# Shaping a Minibinder for Polynucleotide Kinase

The target is a bacterial polynucleotide kinase, possibly just one domain of it, and the binder is a helical protein of 93 residues.

Target sequence: MNKTIFVDIDGTIFKQKANLSDVFNEDLEILPGVKEAFDSWNWKGYRIIITTGRKESTREATERSLKSAGLFWDHLLMGLDAGGQRIVINDHNPHYPANKTARSFEVGRDEGFGEDLINV

Starting binder: MSRAERVVEEAKEVLRKIPEGVRQDPEFFDRISRMGEEAPSEEDVEELARAKFRRAASLMHMIAEDLEEGREVPEALVDRLEKLLKKARKYLR

Predicted complex (target, then binder):
């Protein structure tokens, strides 16, 4: 079944930077397992929604960094509160009683992705 | 014609052929069986196979938009689309 992935940028896709101006760098360090996960998700046909606390004013630079890393996505949602929880609410489908319809994963900052995220 | 333009034209040709048919995804039946669902209809199998090509179409459109707007297309995106097309061709009849 197709899935929709919600994935953060800083500390998740790219190594967290100490300097806010670093969002304008095109050669940000992509974290381990992230390319593999995007490859797996894309081949499975999953929709990818990138969510970030980066401000809308940095959209062009943010998209350039993601594209330069070889990543692509369906939607980029910017301006979310930094440090805020990301909460997903979805309904249970009685036709698929064993299927979880809302899942969450918390990765350590700058640790990248393991097999559980690559193969989701 | 640039490399990006050539790969976009190739993508259009590959994606146009999807309505003619796609090979069945053998892992689809295993996933449905583990969920305890009824056997899928031919329409369900075809829709799931088409979902695998949706990502190539999304990337093609992203690259095409950059080209139309006069923006430089990162080689990494062109490489990615080319790889997706090689995989997609394996599923054409």

The site spans two target helices and the neighboring loops and strand. It offers aromatic side chains (Trp43, Phe72), exposed backbone around Gly45, and charged groups (Asp39, Lys67, Asp74). The binder faces it mainly with helices 3 and 4.

Every structure and outcome here is computed, so each verdict on binding is a prediction, not a measurement. Each round mutates the best binder so far, the incumbent, and is judged against it.

## Round 1: L48T and D66H

Is the variant with L48T and D66H worth pursuing?

Result: No, it is predicted to bind far worse, and the incumbent stays.

Both positions lie in helix 3. Leu48 has no steady contact, while Asp66 forms a salt bridge with the target's Lys67. The variant has no reliable docked arrangement. Losing the negative charge is a plausible cause, but the pair cannot be separated.

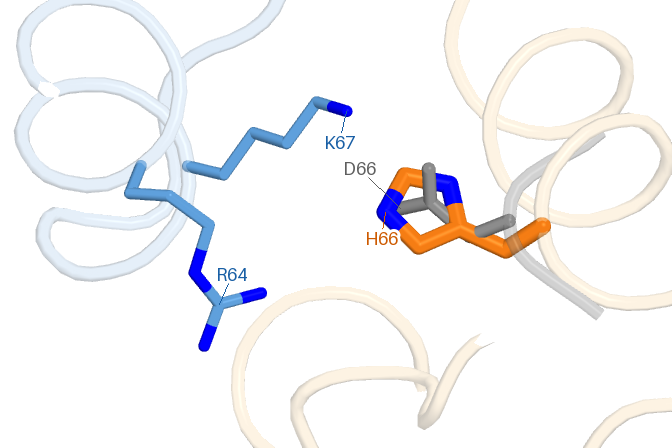
D66H laid onto the earlier pose near target Arg64 and Lys67, with the old side chain gray, the new one orange and target residues blue. These views use one predicted model apiece and draw its polar contacts as dashes; the description keeps to bonds found in a majority of the models.

## Round 2: K52L and M62E

If the binder carried K52L and M62E, would its binding get stronger?

Result: No, predicted binding weakens sharply, and both mutations are dropped.

In helix 3, Lys52 only grazes the target's Trp43, whereas Met62 rests against target Lys67, Phe72 and Trp73. No convincing complex emerges. Burying glutamate beside aromatic rings is probably costly, though K52L may share the blame.

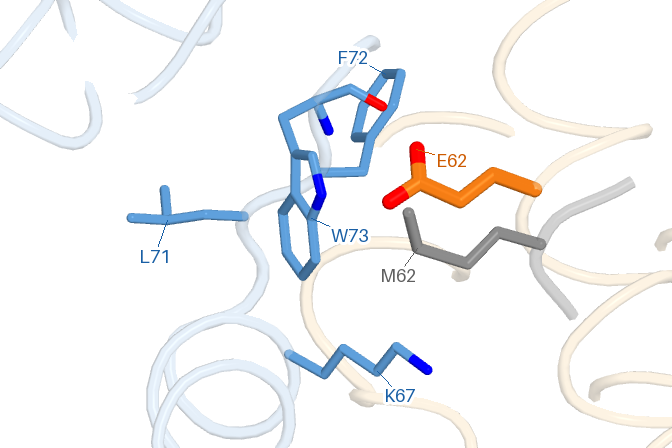
M62E laid onto the earlier pose, with target Lys67, Phe72 and Trp73.

## Round 3: R31K

Does R31K loosen the binder's hold?

Result: No, the predicted hold is about the same, and the incumbent keeps its place.

Neither arginine nor lysine at this helix 2 position makes steady contact with the target. The swap also preserves the charge, so the interface presumably sees little difference.

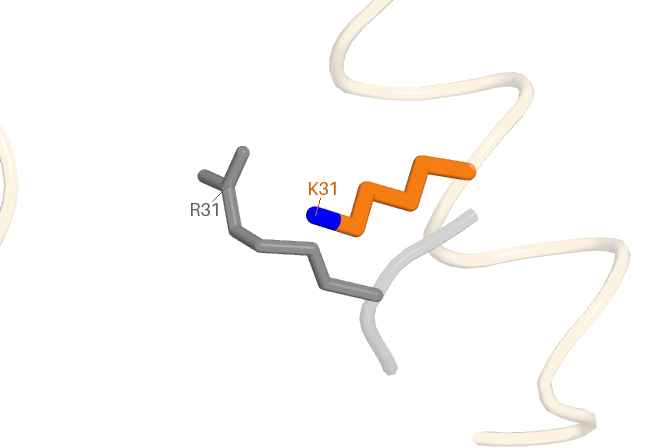
R31K with the old binder laid onto the new pose and no target residue near enough to draw.

## Round 4: D66R

True or false: with D66R, the binder no longer binds as well as the incumbent.

Result: True, it is predicted to bind much less well and is discarded.

Arginine puts a positive charge where Asp66 pairs with the target's Lys67, and the binder no longer settles into a trustworthy pose. Histidine in round 1 also removes the acid, so both outcomes suggest that the salt bridge matters.

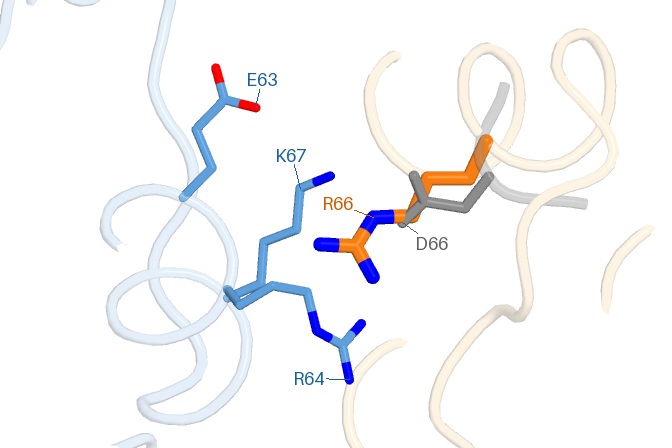
D66R laid onto the earlier pose, with target Glu63, Arg64 and Lys67.

## Round 5: S58V

Is S58V an upgrade?

Result: Yes, a predicted upgrade, and it becomes the incumbent.

Ser58, in helix 3, merely brushes the target's Asp74. Valine instead packs against target Phe72, and a small nonpolar side chain likely suits that ring better than a hydroxyl does. The binder's Glu72 also gains a salt bridge with target Arg64.

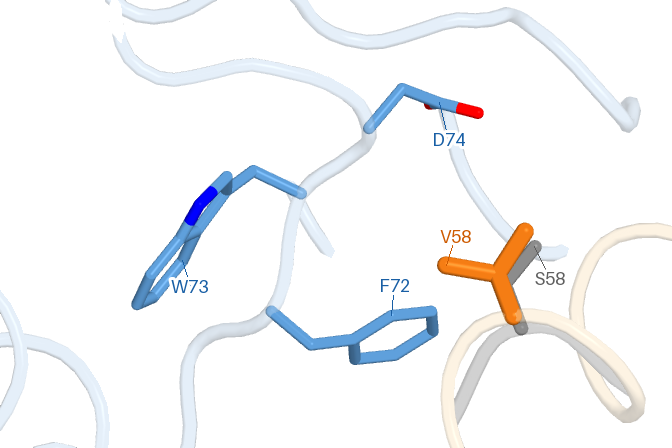
S58V beside target Phe72, Trp73 and Asp74.

## Round 6: K52R and L59A

Is the variant with K52R and L59A worth pursuing?

Result: Yes, it is predicted to bind better, and both helix 3 mutations carry forward.

Lys52 by now hydrogen-bonds to the backbone of target Trp43. Arginine keeps that bond and adds packing against the tryptophan, while Ala59 still touches target Phe72, as leucine does. Elsewhere, binder Lys83 gains a salt bridge with target Asp39, and the bridge to target Arg64 disappears. Neither mutation can claim the gain alone.

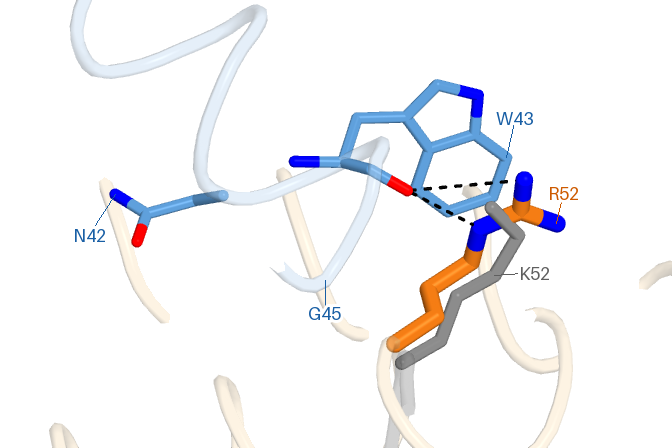
K52R with target Asn42, Trp43 and Gly45.

## Round 7: A59V and A76T

If the binder carried A59V and A76T, would it bind more strongly?

Result: No, predicted binding falls steeply, so both alanines remain.

Ala59 sits against the target's Phe72, and Ala76, in helix 4, skims target Lys67 through Gly70. The variant's placement is too uncertain to read. Both replacements branch at the beta carbon, which may strain a helix or crowd a close fit, although valine is welcome at position 58.

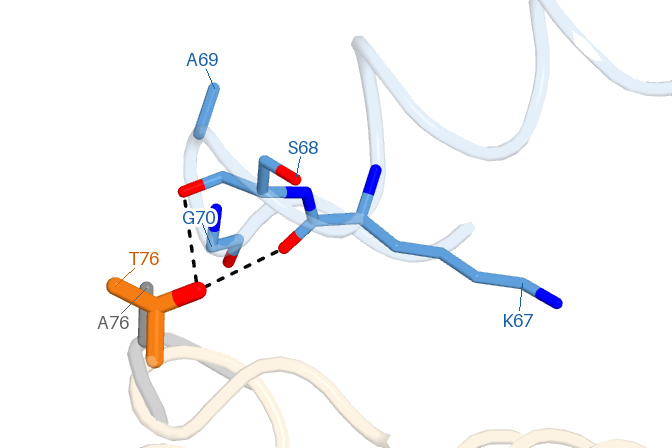
A76T near target Lys67, Ser68, Ala69 and Gly70.

## Round 8: R52N

Does R52N reduce the binder's grip?

Result: Yes, the predicted grip is greatly reduced, and Arg52 stays.

Arginine both packs on the target's Trp43 and bonds to its backbone. Asparagine hardly reaches it, probably because it is too short. Binder Ala51 also loses its contact with target Gly45, and the salt bridge from binder Lys83 to target Asp39 goes too.

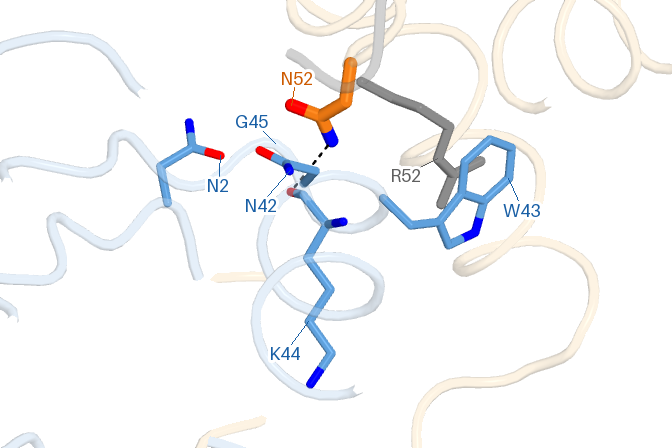
R52N with target Asn42, Trp43, Lys44 and Gly45.

## Round 9: R52V

True or false: with R52V, the binder falls short of the incumbent.

Result: True, it is predicted to bind less well and is set aside.

Valine keeps the packing against target Trp43 but has no side-chain donor for the backbone hydrogen bond. Nonpolar contact alone apparently cannot replace what arginine provides.

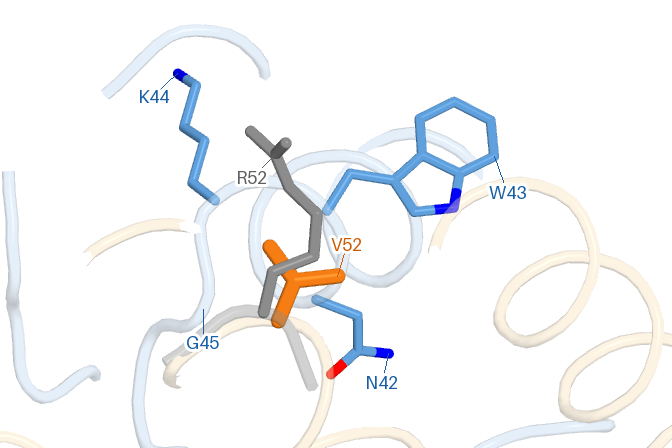
R52V with target Asn42, Trp43, Lys44 and Gly45.

## Round 10: R54W and L77V

Are R54W and L77V together an upgrade?

Result: No, a large predicted downgrade, and neither is kept.

Arg54, in helix 3, bonds to the backbone of target Gly45 and lies against target Arg47 despite their like charges. Leu77, in helix 4, packs on target Lys67 and Phe72. The variant yields no dependable pose. Tryptophan may disrupt the bond, or valine may leave a gap.

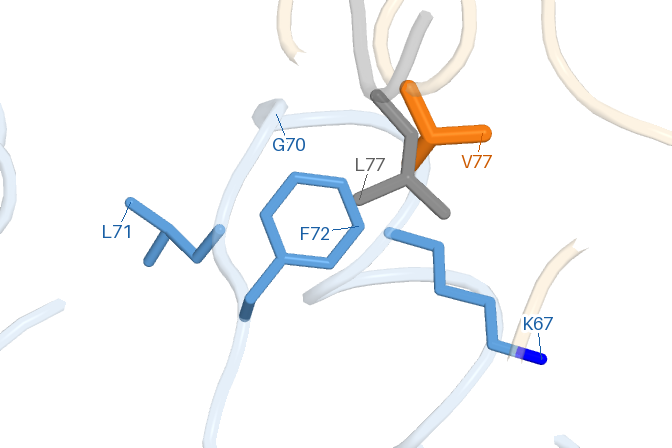
L77V with target Lys67, Gly70, Leu71 and Phe72.

## Round 11: R55A and R80V

Is the variant with R55A and R80V worth pursuing?

Result: No, its predicted binding is far worse, and both arginines stay.

Arg55, in helix 3, hydrogen-bonds to target Asn42 and the Tyr46 backbone, and forms a salt bridge with target Asp74. Arg80, in helix 4, pairs with target Asp39. Alanine and valine can supply none of these polar links, which plausibly explains why no credible complex forms. Each mutation's share is unknown.

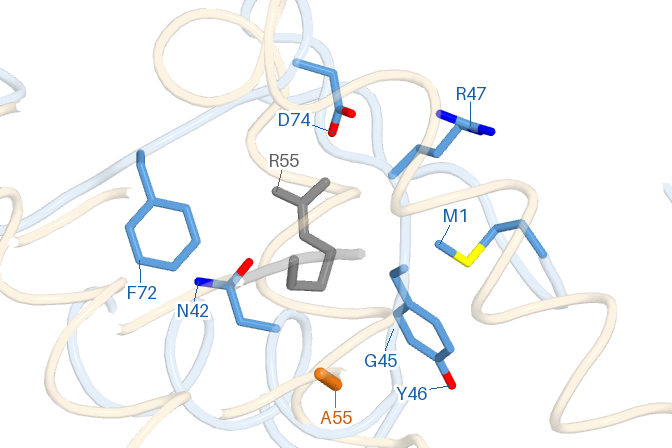
R55A laid onto the earlier pose, with target Asn42, Gly45, Tyr46 and Asp74.

## Round 12: R31L and A76K

If the binder carried R31L and A76K, would its binding strengthen?

Result: No, it is predicted to weaken, and the incumbent stands.

Position 31 makes no steady contact either way. Lys76 packs against target Ser68 and Ala69, which alanine only skims, while binder Ala51 loses touch with target Gly45. The longer side chain may shift the binder, but R31L cannot be excluded.

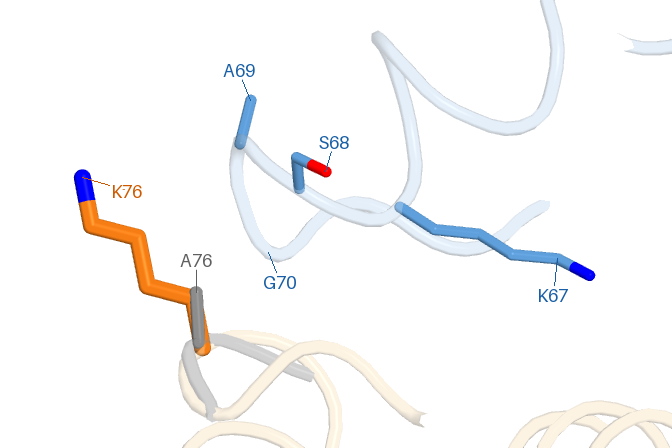
A76K near target Lys67, Ser68, Ala69 and Gly70.

## Round 13: L84F

Does L84F weaken the binder's hold?

Result: No, the predicted hold becomes firmer, and this is the new incumbent.

Leu84, in helix 4, packs on target Trp43, and phenylalanine covers target Asn42 as well. Its broad ring likely fills this patch better. Binder Glu38 also picks up a contact with target Tyr96, and the gain comes despite losing the salt bridge between binder Lys83 and target Asp39.

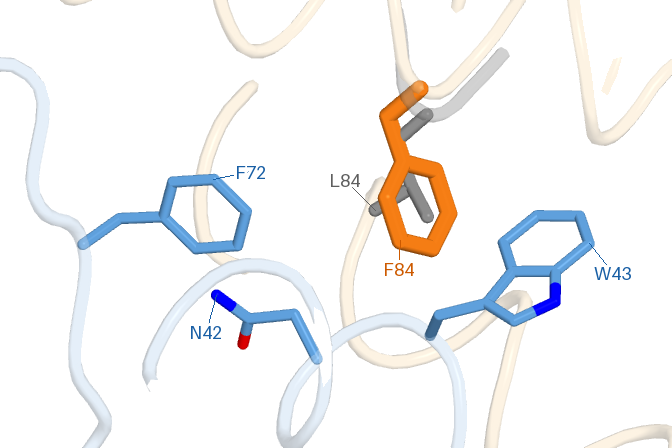
L84F with target Asn42, Trp43 and Phe72.

## Round 14: E38R

True or false: with E38R, the binder no longer matches the incumbent.

Result: False, it is predicted to bind about as well, though it is not adopted.

Glu38, in a binder loop, rests against target Tyr96, and arginine makes a hydrogen bond there instead. Reversing the charge changes little, which suggests a peripheral contact.

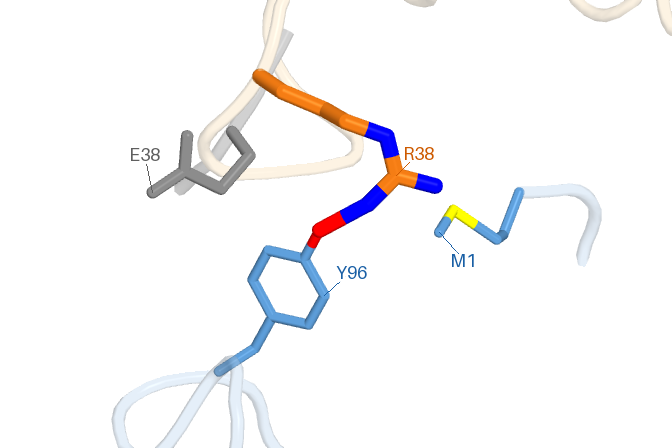
E38R with target Met1 and Tyr96.

## Round 15: R31N and L77W

Are R31N and L77W together an upgrade?

Result: No, a steep predicted downgrade, and both are dropped.

Asn31 touches target Lys44, replacing arginine's nearby like charge. Trp77 keeps leucine's contacts, reaches target Gly70 and bonds to the backbone of target Leu71. Yet binder Arg55 loses its packing on target Tyr46, and binder Met62 its packing on target Lys67. The bulky ring may unsettle the fit, though it is not tested alone.

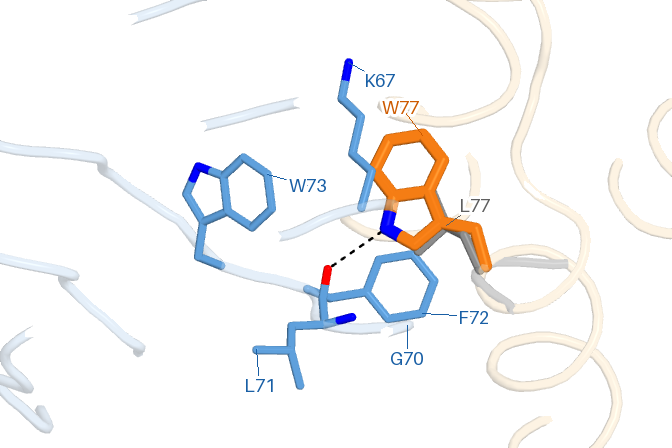
L77W with target Lys67, Gly70, Leu71, Phe72 and Trp73.

## Round 16: R52F

Is the R52F variant worth pursuing?

Result: No, it is predicted to bind far worse, so arginine remains.

Phenylalanine packs on target Trp43 but gives up the backbone hydrogen bond, and outlying contacts with target Asn2 and Tyr96 vanish. Asparagine and valine lose the same bond, pointing to its value. The contacts do not clearly explain why phenylalanine fares worse than valine.

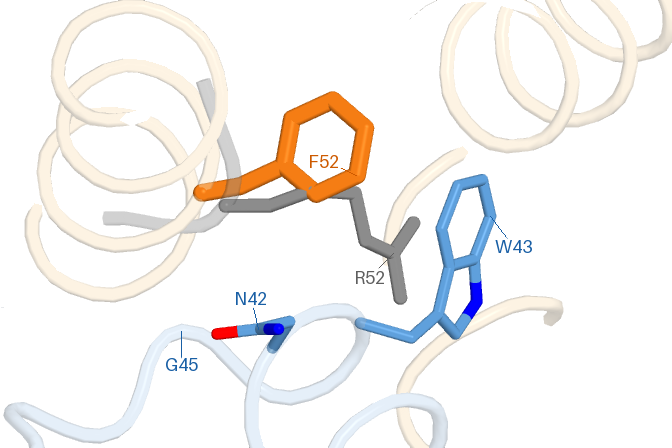
R52F with target Asn42, Trp43 and Gly45.

## Round 17: E38Q

If the binder carried E38Q, would its binding get stronger?

Result: No, predicted binding stays about the same, and Glu38 is retained.

Glutamine lies against target Tyr96 just as glutamate does. Negative, positive and neutral side chains all perform alike, so this loop position seems indifferent to charge.

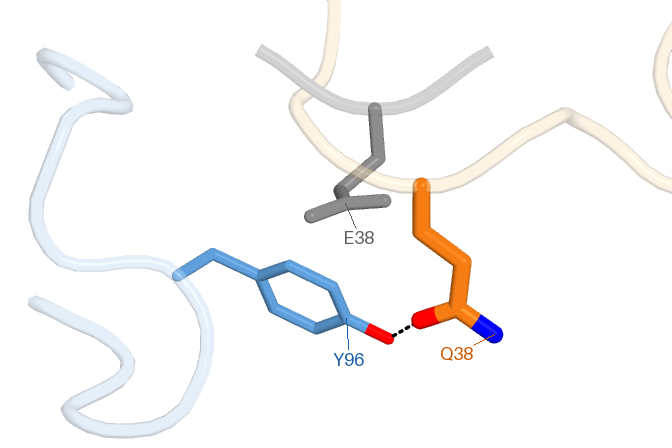
E38Q beside target Tyr96.

## Round 18: A88I and Y91F

Do A88I and Y91F reduce the binder's hold?

Result: No, the predicted hold is firmer, and both join the incumbent.

In helix 4, position 88 only grazes target Trp43 and position 91 packs on it, both before and after. Elsewhere, binder Arg80 gains packing on target Asp39 and Phe72, and binder Leu48 moves from target Asn2 to Lys44. A more nonpolar surround may suit the tryptophan, but the local contacts do not explain the gain or assign it to either mutation.

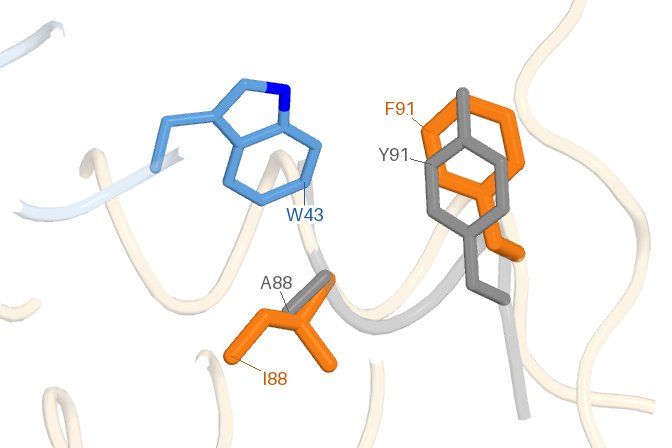
Y91F and A88I beside target Trp43.

## Round 19: A59L and F84M

True or false: with A59L and F84M, the binder falls behind the incumbent.

Result: True, it is predicted to bind less well, and neither mutation is kept.

Leu59 touches target Phe72, as alanine does. Met84 abandons phenylalanine's contacts with target Asn42 and Trp43 and also turns to Phe72, while binder Leu77 loses that ring. Uncovering the tryptophan or crowding Phe72 could each contribute.

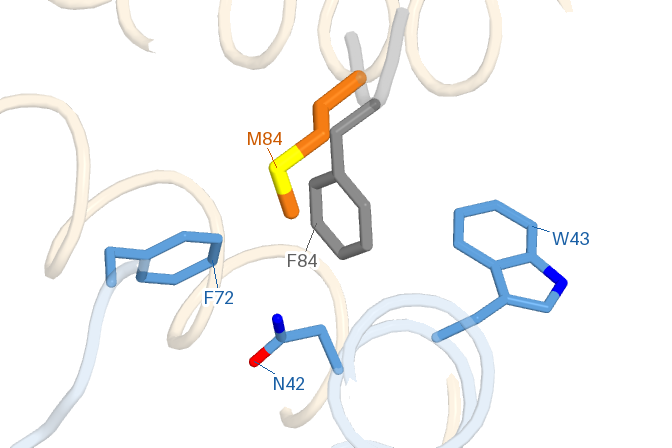
F84M with target Asn42, Trp43 and Phe72.

## What the target asks of a binder

The overall best comes from round 18. It carries K52R, S58V, L59A, L84F, A88I and Y91F, and is predicted to bind far better than the starting design, with a confidently modeled interface.

Final binder: MSRAERVVEEAKEVLRKIPEGVRQDPEFFDRISRMGEEAPSEEDVEELARARFRRAAVAMHMIAEDLEEGREVPEALVDRLEKFLKKIRKFLR

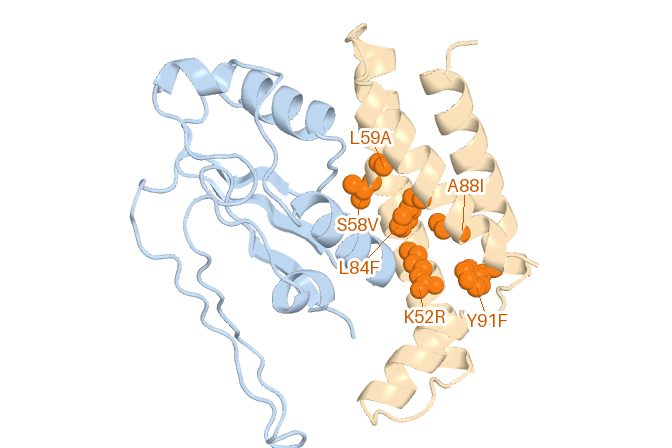
The whole final complex, with the target pale blue, the binder pale orange and side chains changed from the start as orange spheres.

The predictions favor covering the target's Trp43 with binder Arg52, Phe84 and Phe91. Position 52 does best with a long side chain that both packs and donates a hydrogen bond to the backbone, and position 84 prefers an aromatic ring to leucine.

Around the target's Phe72, they favor modest nonpolar side chains: binder Ala59, Met62 and Leu77. Valine also beats serine at position 58, although it is not among the final design's steady contacts.

Among polar links, they favor an acid at binder position 66, facing target Lys67. Binder Arg54 bonds to the target's Gly45 backbone, while binder Arg55 and Arg80 pair with target Asp74 and Asp39. These arginines look worth keeping, though they, like positions 59, 62 and 77, are changed only in paired mutations.

The predictions discourage a positive charge at position 66, losing the hydrogen bond at 52 and, more tentatively, placing an acid at 62 or adding bulk at 59, 76 or 77. Charge changes at position 38 offer little, and extra contacts at one position can come with a worse predicted fit overall.